# Designing a minibinder against a bacterial (S)-ureidoglycine aminohydrolase cupin domain-containing protein

Target sequence: MELSKSNLFTWPIWSCKVSEFPWTYGDKESCYLLEGEVIVTTAFEEVKIQAGDFVVFPKGLSCRWNVLNPVRKHYSFG

Starting binder, the first baseline: GNNPAFDAMLDTVEDVAKLLSDEDRKEMIEKFKKAYKEFMKKMEKKLKKEEKDPEAIREKLKKLKKYYGNFYVIIKIKKKKGGLTFEFFFQFSQ

Modelled complex:
């Protein structure tokens, strides 16, 4: 991973099977997908996320997760 | 500043940029500014296509100021050959 000042591989791992659910971020979340494919939909955007992507979701964001392939990701809040 | 939505999103972008090399940080910030400008142009064009009345356009543009206070940016970073790619996705709420 090219995030040279990040120790992201020490962050906890979250797993999620194929599913679809709404989500509202209570805190900023930084995550790195190890496996899977997700479409995150907001009112204005459709964001495709897959293995190898580092994504930051801002505090307060409301969206919908559509997990198309089972996800495993490192994550950190704050 | 004079654009609170831009400033709030830039704060988020700068916070993430601290995880990068100095060279990648500079590139990320420059690409964010360009993406923000293109997004705002797209929103303005969308408003003008949906409304023909100049007073109604003016009123909808005033509502964009309200949305500026509730703007969110999703940041996506992906490794490519020779560096990183940066994508920015914009969301606002009422």
């Amino acid at each position: 991973m090219e995030l040279s000042k990040s120790n992201l591989f020490t962050w906890p791992i979250w797993s999620c099977k194929v599913s679809e659910f709404p989500w509202t971020y209570g805190d900023k979340e930084s995550c790195y997908l190890l496996e899977g494919e997700v479409i995150v939909t907001t009112a204005f955007e459709e964001v495709k996320i897959q293995a190898g992507d580092f994504v930051v979701f801002p505090k307060g964001l409301s969206c919908r997760w559509n997990v198309l392939n089972p996800v495993r990701k490192h994550y950190s809040f704050g | 500043g004079n654009n609170p939505a831009f400033d709030a999103m830039l704060d988020t972008v700068e916070d993430v940029a601290k995880l990068l090399s100095d060279e990648d940080r500079k590139e990320m910030i420059e690409k964010f500014k360009k993406a923000y400008k293109e997004f705002m142009k797209k929103m303005e064009k969308k408003l003008k296509k949906e409304e023909k009345d100049p007073e109604a356009i003016r009123e909808k543009l005033k509502k964009l100021k309200k949305y500026y206070g509730n703007f969110y940016v999703i940041i996506k970073i992906k490794k490519k050959k020779g560096g990183l790619t940066f994508e920015f996705f914009f969301q606002f709420s009422q």

Every structure and effect described here is a computed prediction, with no laboratory measurement behind it.

## Lys42Arg, Lys78Arg, Gln91Thr and Phe92Pro

These four binder replacements are together predicted to be helpful, and the mutant becomes the baseline. On strand 1, Lys78 only grazed the target, whereas Arg78 packs against target Gln50 and forms a salt bridge with target Asp53, which binder Lys76 gives up. On strand 2, Thr91 keeps glutamine's hydrogen bonds to target Thr42 and the Phe44 backbone, while Pro92 touches target Ala43 as well as Phe44. Position 42, in helix 2, has no stable contact before or after. No single replacement can be credited.

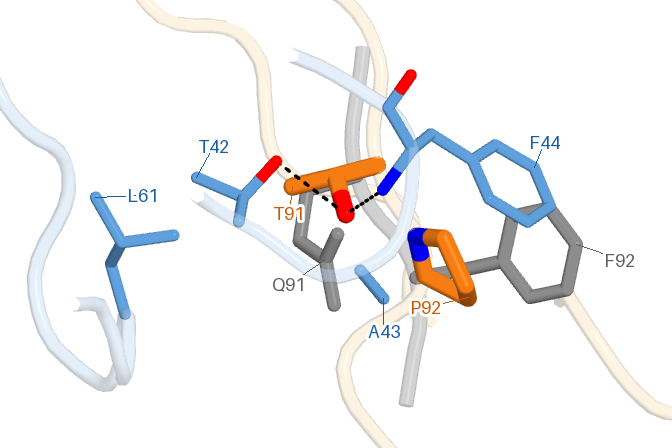
Gln91Thr and Phe92Pro beside target Thr42, Ala43, Phe44 and Leu61, with old side chains gray, new ones orange and target residues blue. Throughout, dashed lines are the polar contacts of just the one model drawn; the text follows the consensus of the predictions, so the two can differ.

## Lys46Ala

Shortening this helix 2 side chain is predicted to be harmless, and the baseline stands. Neither lysine nor alanine holds a contact with the target, so the long, charged side chain appears dispensable at this stage.

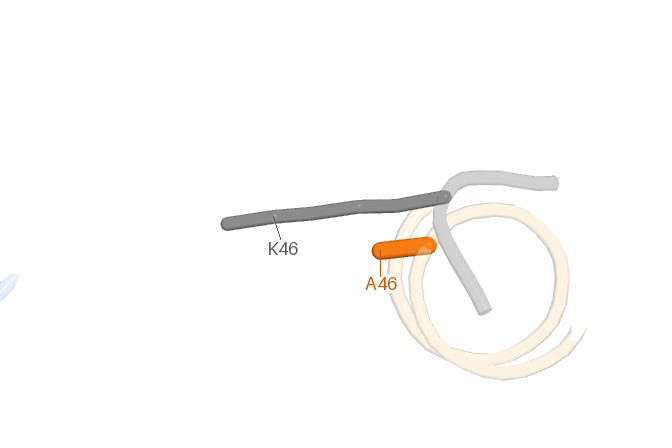
Lys46Ala, with no target residue near enough to draw.

## Tyr68Pro

The calculation favors this loop replacement, which is carried forward. Tyrosine packed against target Phe44, and proline makes no lasting contact. Helix 2 engages instead: binder Lys46 packs on Phe44, and Arg42 gains a hydrogen bond to the Phe44 backbone and a salt bridge with target Glu45. Removing the bulky ring or stiffening the loop may let the helix settle against the target.

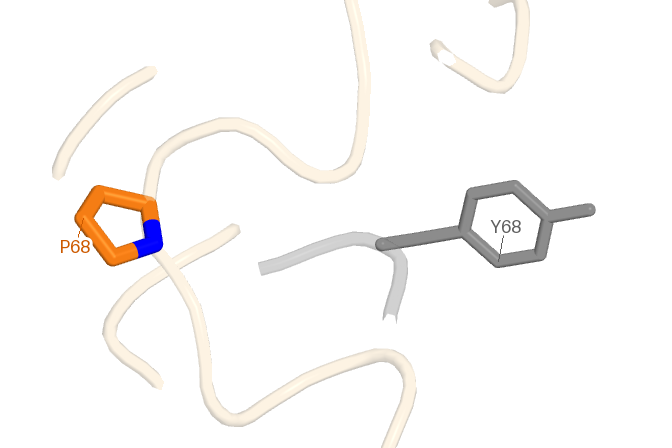
Tyr68Pro, with the old binder laid onto the new pose and no target residue close enough to show.

## Thr12Gln, Leu19Gln and Val73Met

This mutant is predicted to bind about as tightly as the baseline and is not kept. In helix 1, Leu19 packed on target Ser6; Gln19 adds a hydrogen bond to it, plus backbone bonds with target Ser4 and Lys5. Positions 12 and 73 remain peripheral. Losses elsewhere, including binder Val16 against target Val56, may offset the new bonds.

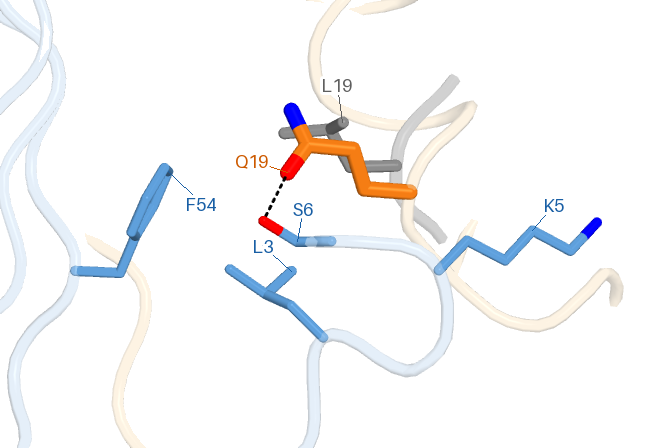
Leu19Gln near target Leu3, Lys5, Ser6 and Phe54.

## Leu19Trp, Arg42His, Ile77Lys and Phe89Tyr

The calculation strongly disfavors this combination, so it is dropped. The binder shifts on the target. Ile77, on strand 1, had paired its backbone with target Phe54 and packed against it; Lys77 does neither, plausibly because a charged side chain suits that aromatic surface poorly. His42 loses arginine's hold on target Phe44 and Glu45. Trp19 reaches further, to target Leu3 and Trp11, and Tyr89 still packs on target Glu45 and Val47, but neither rescues the mutant.

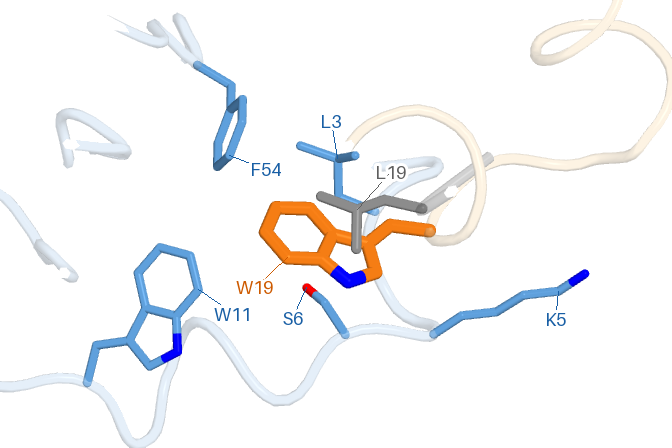
Leu19Trp among target Leu3, Lys5, Ser6, Trp11 and Phe54.

## Asp15Pro

Proline here is predicted to be harmful and is rejected. Asp15 merely brushed target Lys28, so lost contacts explain little. Proline lacks a backbone amide hydrogen and probably disturbs helix 1.

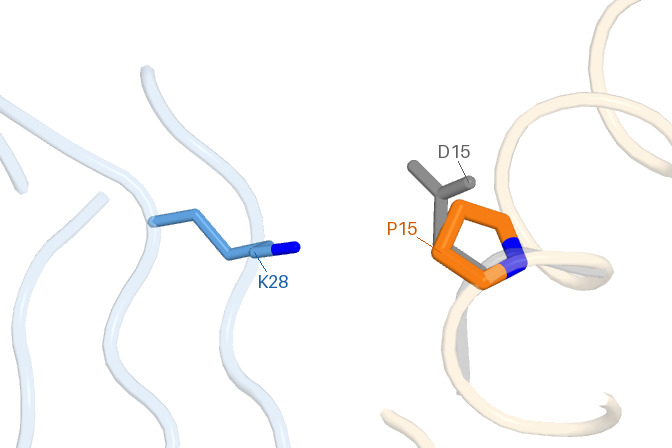
Asp15Pro near target Lys28.

## Met40Leu, Tyr72His and Thr85Ala

Predicted to bind more tightly, this mutant becomes the new baseline. On strand 1, the smaller His72 ring retains tyrosine's packing on target Pro58, Gly60 and Leu61, though not its hydrogen bond to the Gly60 backbone. Further along, binder Ile75 now packs on target Val56, and Lys76 regains its salt bridge with target Asp53. The strand may sit better, but positions 40 and 85, away from the target in helix 2 and strand 2, could also contribute through the fold.

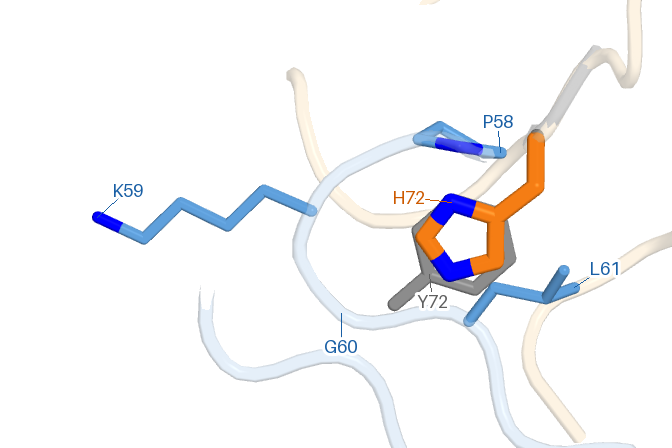
Tyr72His beside target Pro58, Lys59, Gly60 and Leu61.

## Leu84Phe

The calculation is indifferent to this strand 2 replacement, and leucine stays. Leu84 packed on target Glu2, while phenylalanine lies against target Met1 and Leu3. The ring seems simply to trade one contact at the target's N-terminus for others.

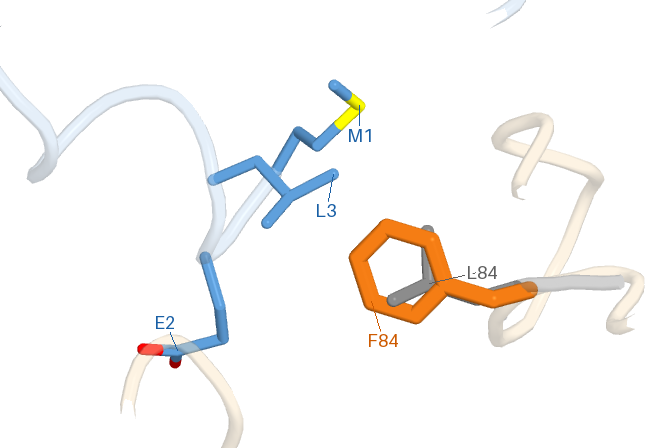
Leu84Phe next to target Met1, Glu2 and Leu3.

## Phe39Val, His72Gly, Lys76Phe and Ile77Lys

This mutant is predicted to bind far more weakly and is discarded. In the baseline, binder Lys76 pairs with target Asp53, and Ile77 with target Phe54. Now the partners are exchanged: Phe76 takes Phe54 and Lys77 takes Asp53. The backbone bond to target Val56 forms at binder position 74, suggesting that strand 1 slips by one residue to match its new pattern of charged and hydrophobic side chains. Gly72 also gives up most of histidine's packing, and Val39 in helix 2 loses target Phe44.

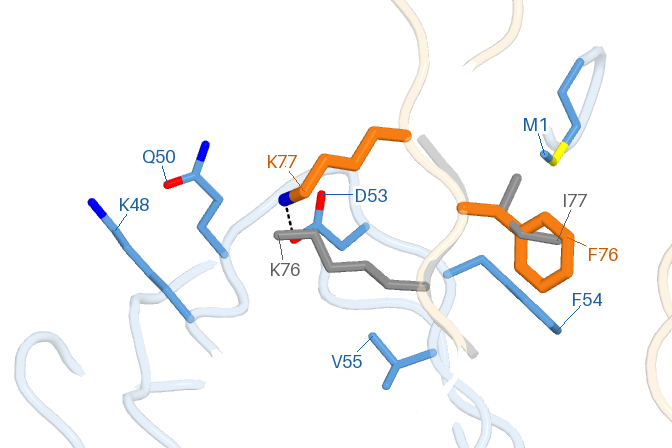
Lys76Phe and Ile77Lys with target Lys48, Gln50, Asp53, Phe54 and Val55.

## Ile77Leu

This conservative replacement is predicted to be harmless but is not adopted. Leucine preserves both the backbone pairing and the packing with target Phe54. Set beside the two lysine mutants, it suggests that hydrophobic character matters more here than exact branching.

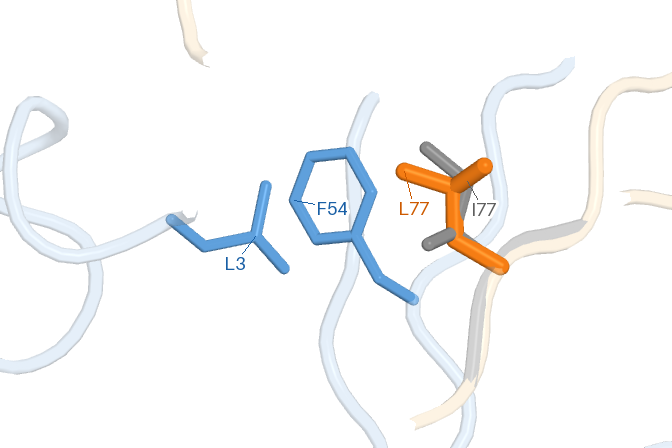
Ile77Leu beside target Leu3 and Phe54.

## Phe39Pro, Met43Phe and Pro92Ala

Together these are disfavored by the calculation, leaving the baseline unchanged. All three positions packed on target Phe44. Phe43 and Ala92 still do, but Pro39 does not, and binder Arg42 loses its contacts with that residue too. Proline may distort helix 2, although its effect is not isolated.

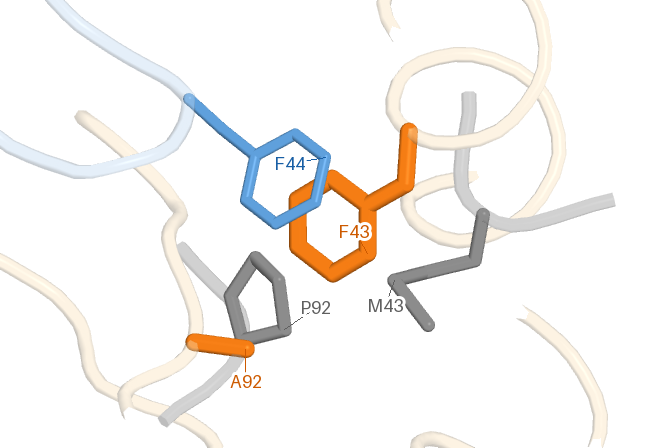
Pro92Ala and Met43Phe around target Phe44.

## Arg42Lys, Ile75Ser, Arg78Ile and Leu84His

Weaker binding is predicted for this mutant, which is set aside. Lys42 keeps the positive charge but none of arginine's contacts with target Phe44 and Glu45. Ser75 maintains backbone pairing with target Val56 without packing on it, Ile78 cannot form a salt bridge with target Asp53, and His84 moves from target Glu2 to Met1. Several losses probably add up.

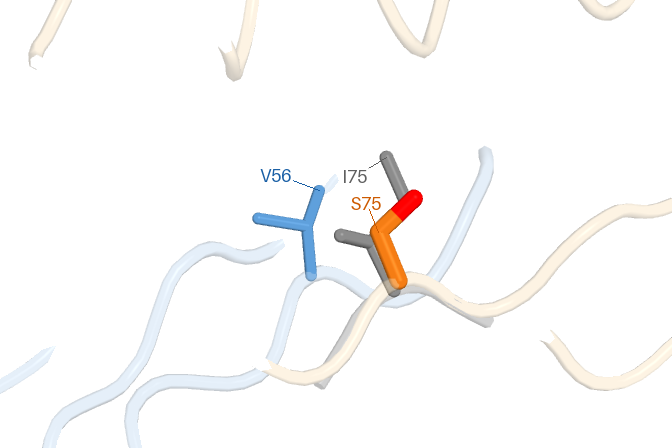
Ile75Ser next to target Val56.

## Tyr36Phe, Arg42Lys, Val73Ile and Thr91Gln

This set is predicted to be harmful and is not retained. Lys42 again fails to engage, and binder Phe39, Met43 and Lys46 all lose target Phe44. Gln91 hydrogen-bonds to target Thr42 but lacks threonine's bond to the Phe44 backbone. Positions 36 and 73 contribute little contact either way. Arginine's broad guanidinium group may anchor helix 2 better than lysine's amine.

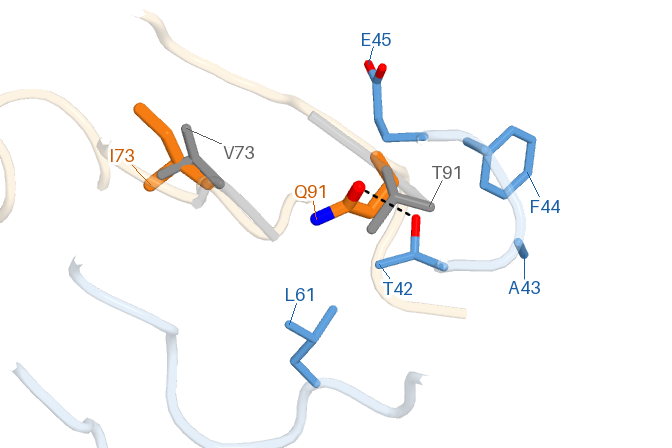
Thr91Gln and Val73Ile with target Thr42, Ala43, Phe44, Glu45 and Leu61.

## Lys79Trp

Tryptophan on this part of strand 1 is predicted to be harmless, with no gain, so lysine remains. The salt bridge with target Glu2 gives way to packing on target Leu3, Lys5, Tyr32 and Phe54. The two kinds of interaction may be worth about the same here.

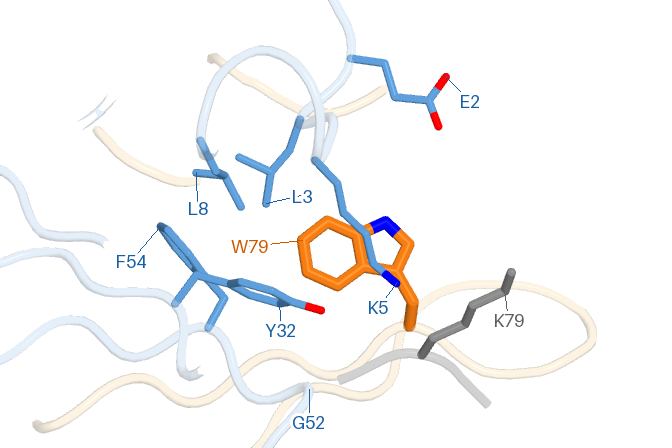
Lys79Trp among target Glu2, Leu3, Lys5, Tyr32 and Phe54.

## Asp15Leu, Lys18Gln and Arg78Gln

Predicted binding is essentially unchanged, and the baseline holds. Gln78 substitutes a hydrogen bond for arginine's salt bridge with target Asp53, so a neutral polar partner seems sufficient. Positions 15 and 18 make little or no contact. Tolerance of helix-friendly leucine at 15 supports a backbone explanation for the earlier proline result.

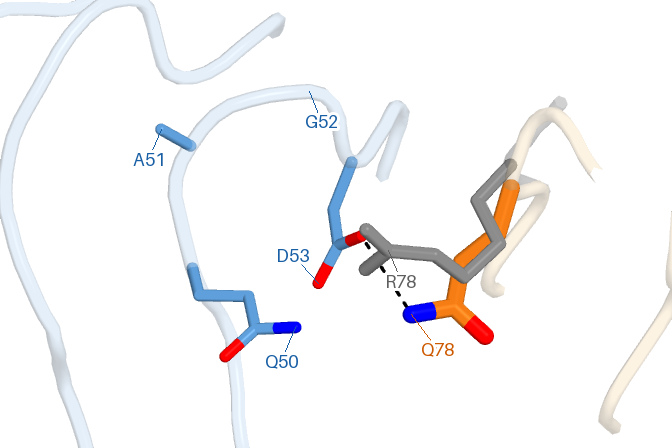
Arg78Gln near target Gln50, Ala51, Gly52 and Asp53.

## Phe39Val, Ile74Thr, Ile75Val and Arg78Leu

The calculation disfavors this mutant, and it is dropped. Thr74 keeps isoleucine's contact with target Phe57 but loses Leu61. Val75 retains only the backbone pairing with target Val56, and Leu78 offers target Asp53 no polar partner. Val39 still reaches target Phe44, so thinner contact along strand 1 is a plausible cause.

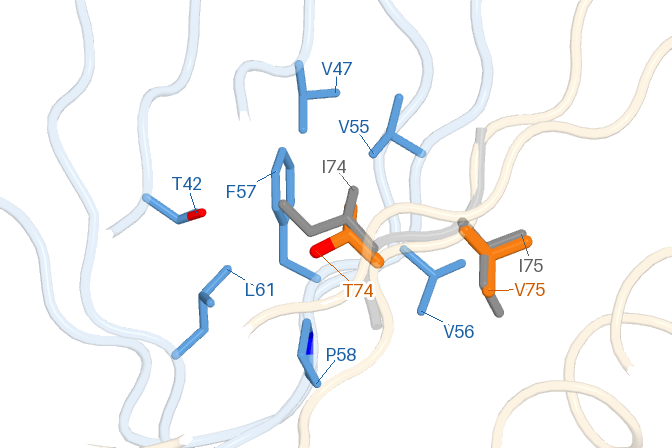
Ile74Thr and Ile75Val with target Val55, Val56, Phe57 and Leu61.

## Arg42Tyr, Phe89Arg, Thr91Ile and Pro92Tyr

This mutant is predicted to bind more weakly and does not displace the baseline. Arg89 keeps phenylalanine's packing and adds a salt bridge with target Glu45, but Tyr42 gives up arginine's bridge to that same residue. Tyr42 and Ile91 both touch target Phe44 without the former hydrogen bonds to its backbone, and Tyr92 hardly reaches it. Packing alone seems a poor substitute for those bonds.

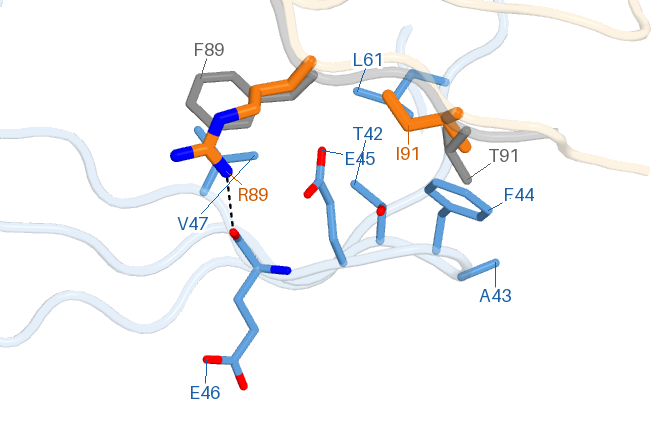
Thr91Ile and Phe89Arg with target Thr42, Phe44, Glu45, Val47 and Leu61.

## Ile75Phe

The larger side chain is predicted to be harmless but brings no benefit, and isoleucine stays. Phe75 keeps both backbone pairing and packing with target Val56. Serine and valine, each in a disfavored mutant, lost that packing, so this position may need a minimum of hydrophobic bulk.

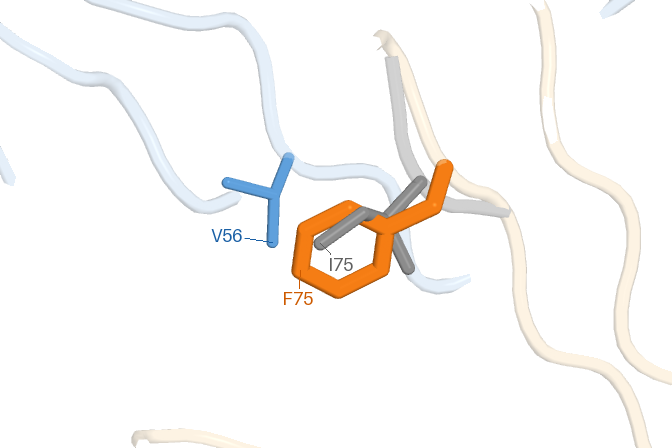
Ile75Phe against target Val56.

## The final design

The best design is the baseline established by Met40Leu, Tyr72His and Thr85Ala, which also carries Lys42Arg, Tyr68Pro, Lys78Arg, Gln91Thr and Phe92Pro. The calculation favors it by a wide margin over the start and models its interface with confidence.

Final sequence: GNNPAFDAMLDTVEDVAKLLSDEDRKEMIEKFKKAYKEFLKRMEKKLKKEEKDPEAIREKLKKLKKYPGNFHVIIKIRKKKGGLAFEFFFTPSQ

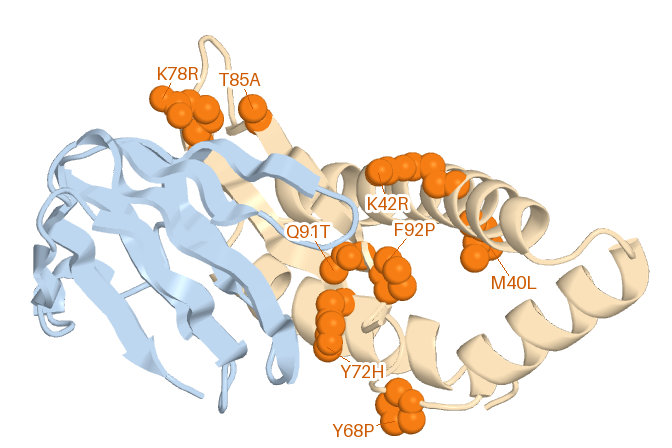
The whole final complex, with the target pale blue, the binder pale orange and side chains that differ from the start as orange spheres.

## What the predictions favor for this target

The predictions favor a binder strand paired with the target backbone at Phe54 and Val56. Binder positions 74, 75 and 77 suit sizeable hydrophobic side chains, facing target Phe57 and Leu61, Val56, and Phe54 respectively. Lys76 and a polar residue at 78, arginine or glutamine, complement target Asp53, while His72 covers target Pro58, Gly60 and Leu61.

A second patch centers on target Phe44, surrounded by binder Phe39, Met43, Lys46 and Pro92. Here the calculation favors designs with Arg42 and Thr91 bonding to the Phe44 backbone, Arg42 also pairing with target Glu45, and proline at loop position 68. Binder positions 19, 79 and 84, near the target's N-terminus, are more permissive.

The changes to avoid are proline within the helices, lysine at 77, small side chains at 74 and 75, nonpolar ones at 78, and loss of Arg42. Apart from Asp15Pro, these appear only in combination with other replacements, so their individual costs remain inferences.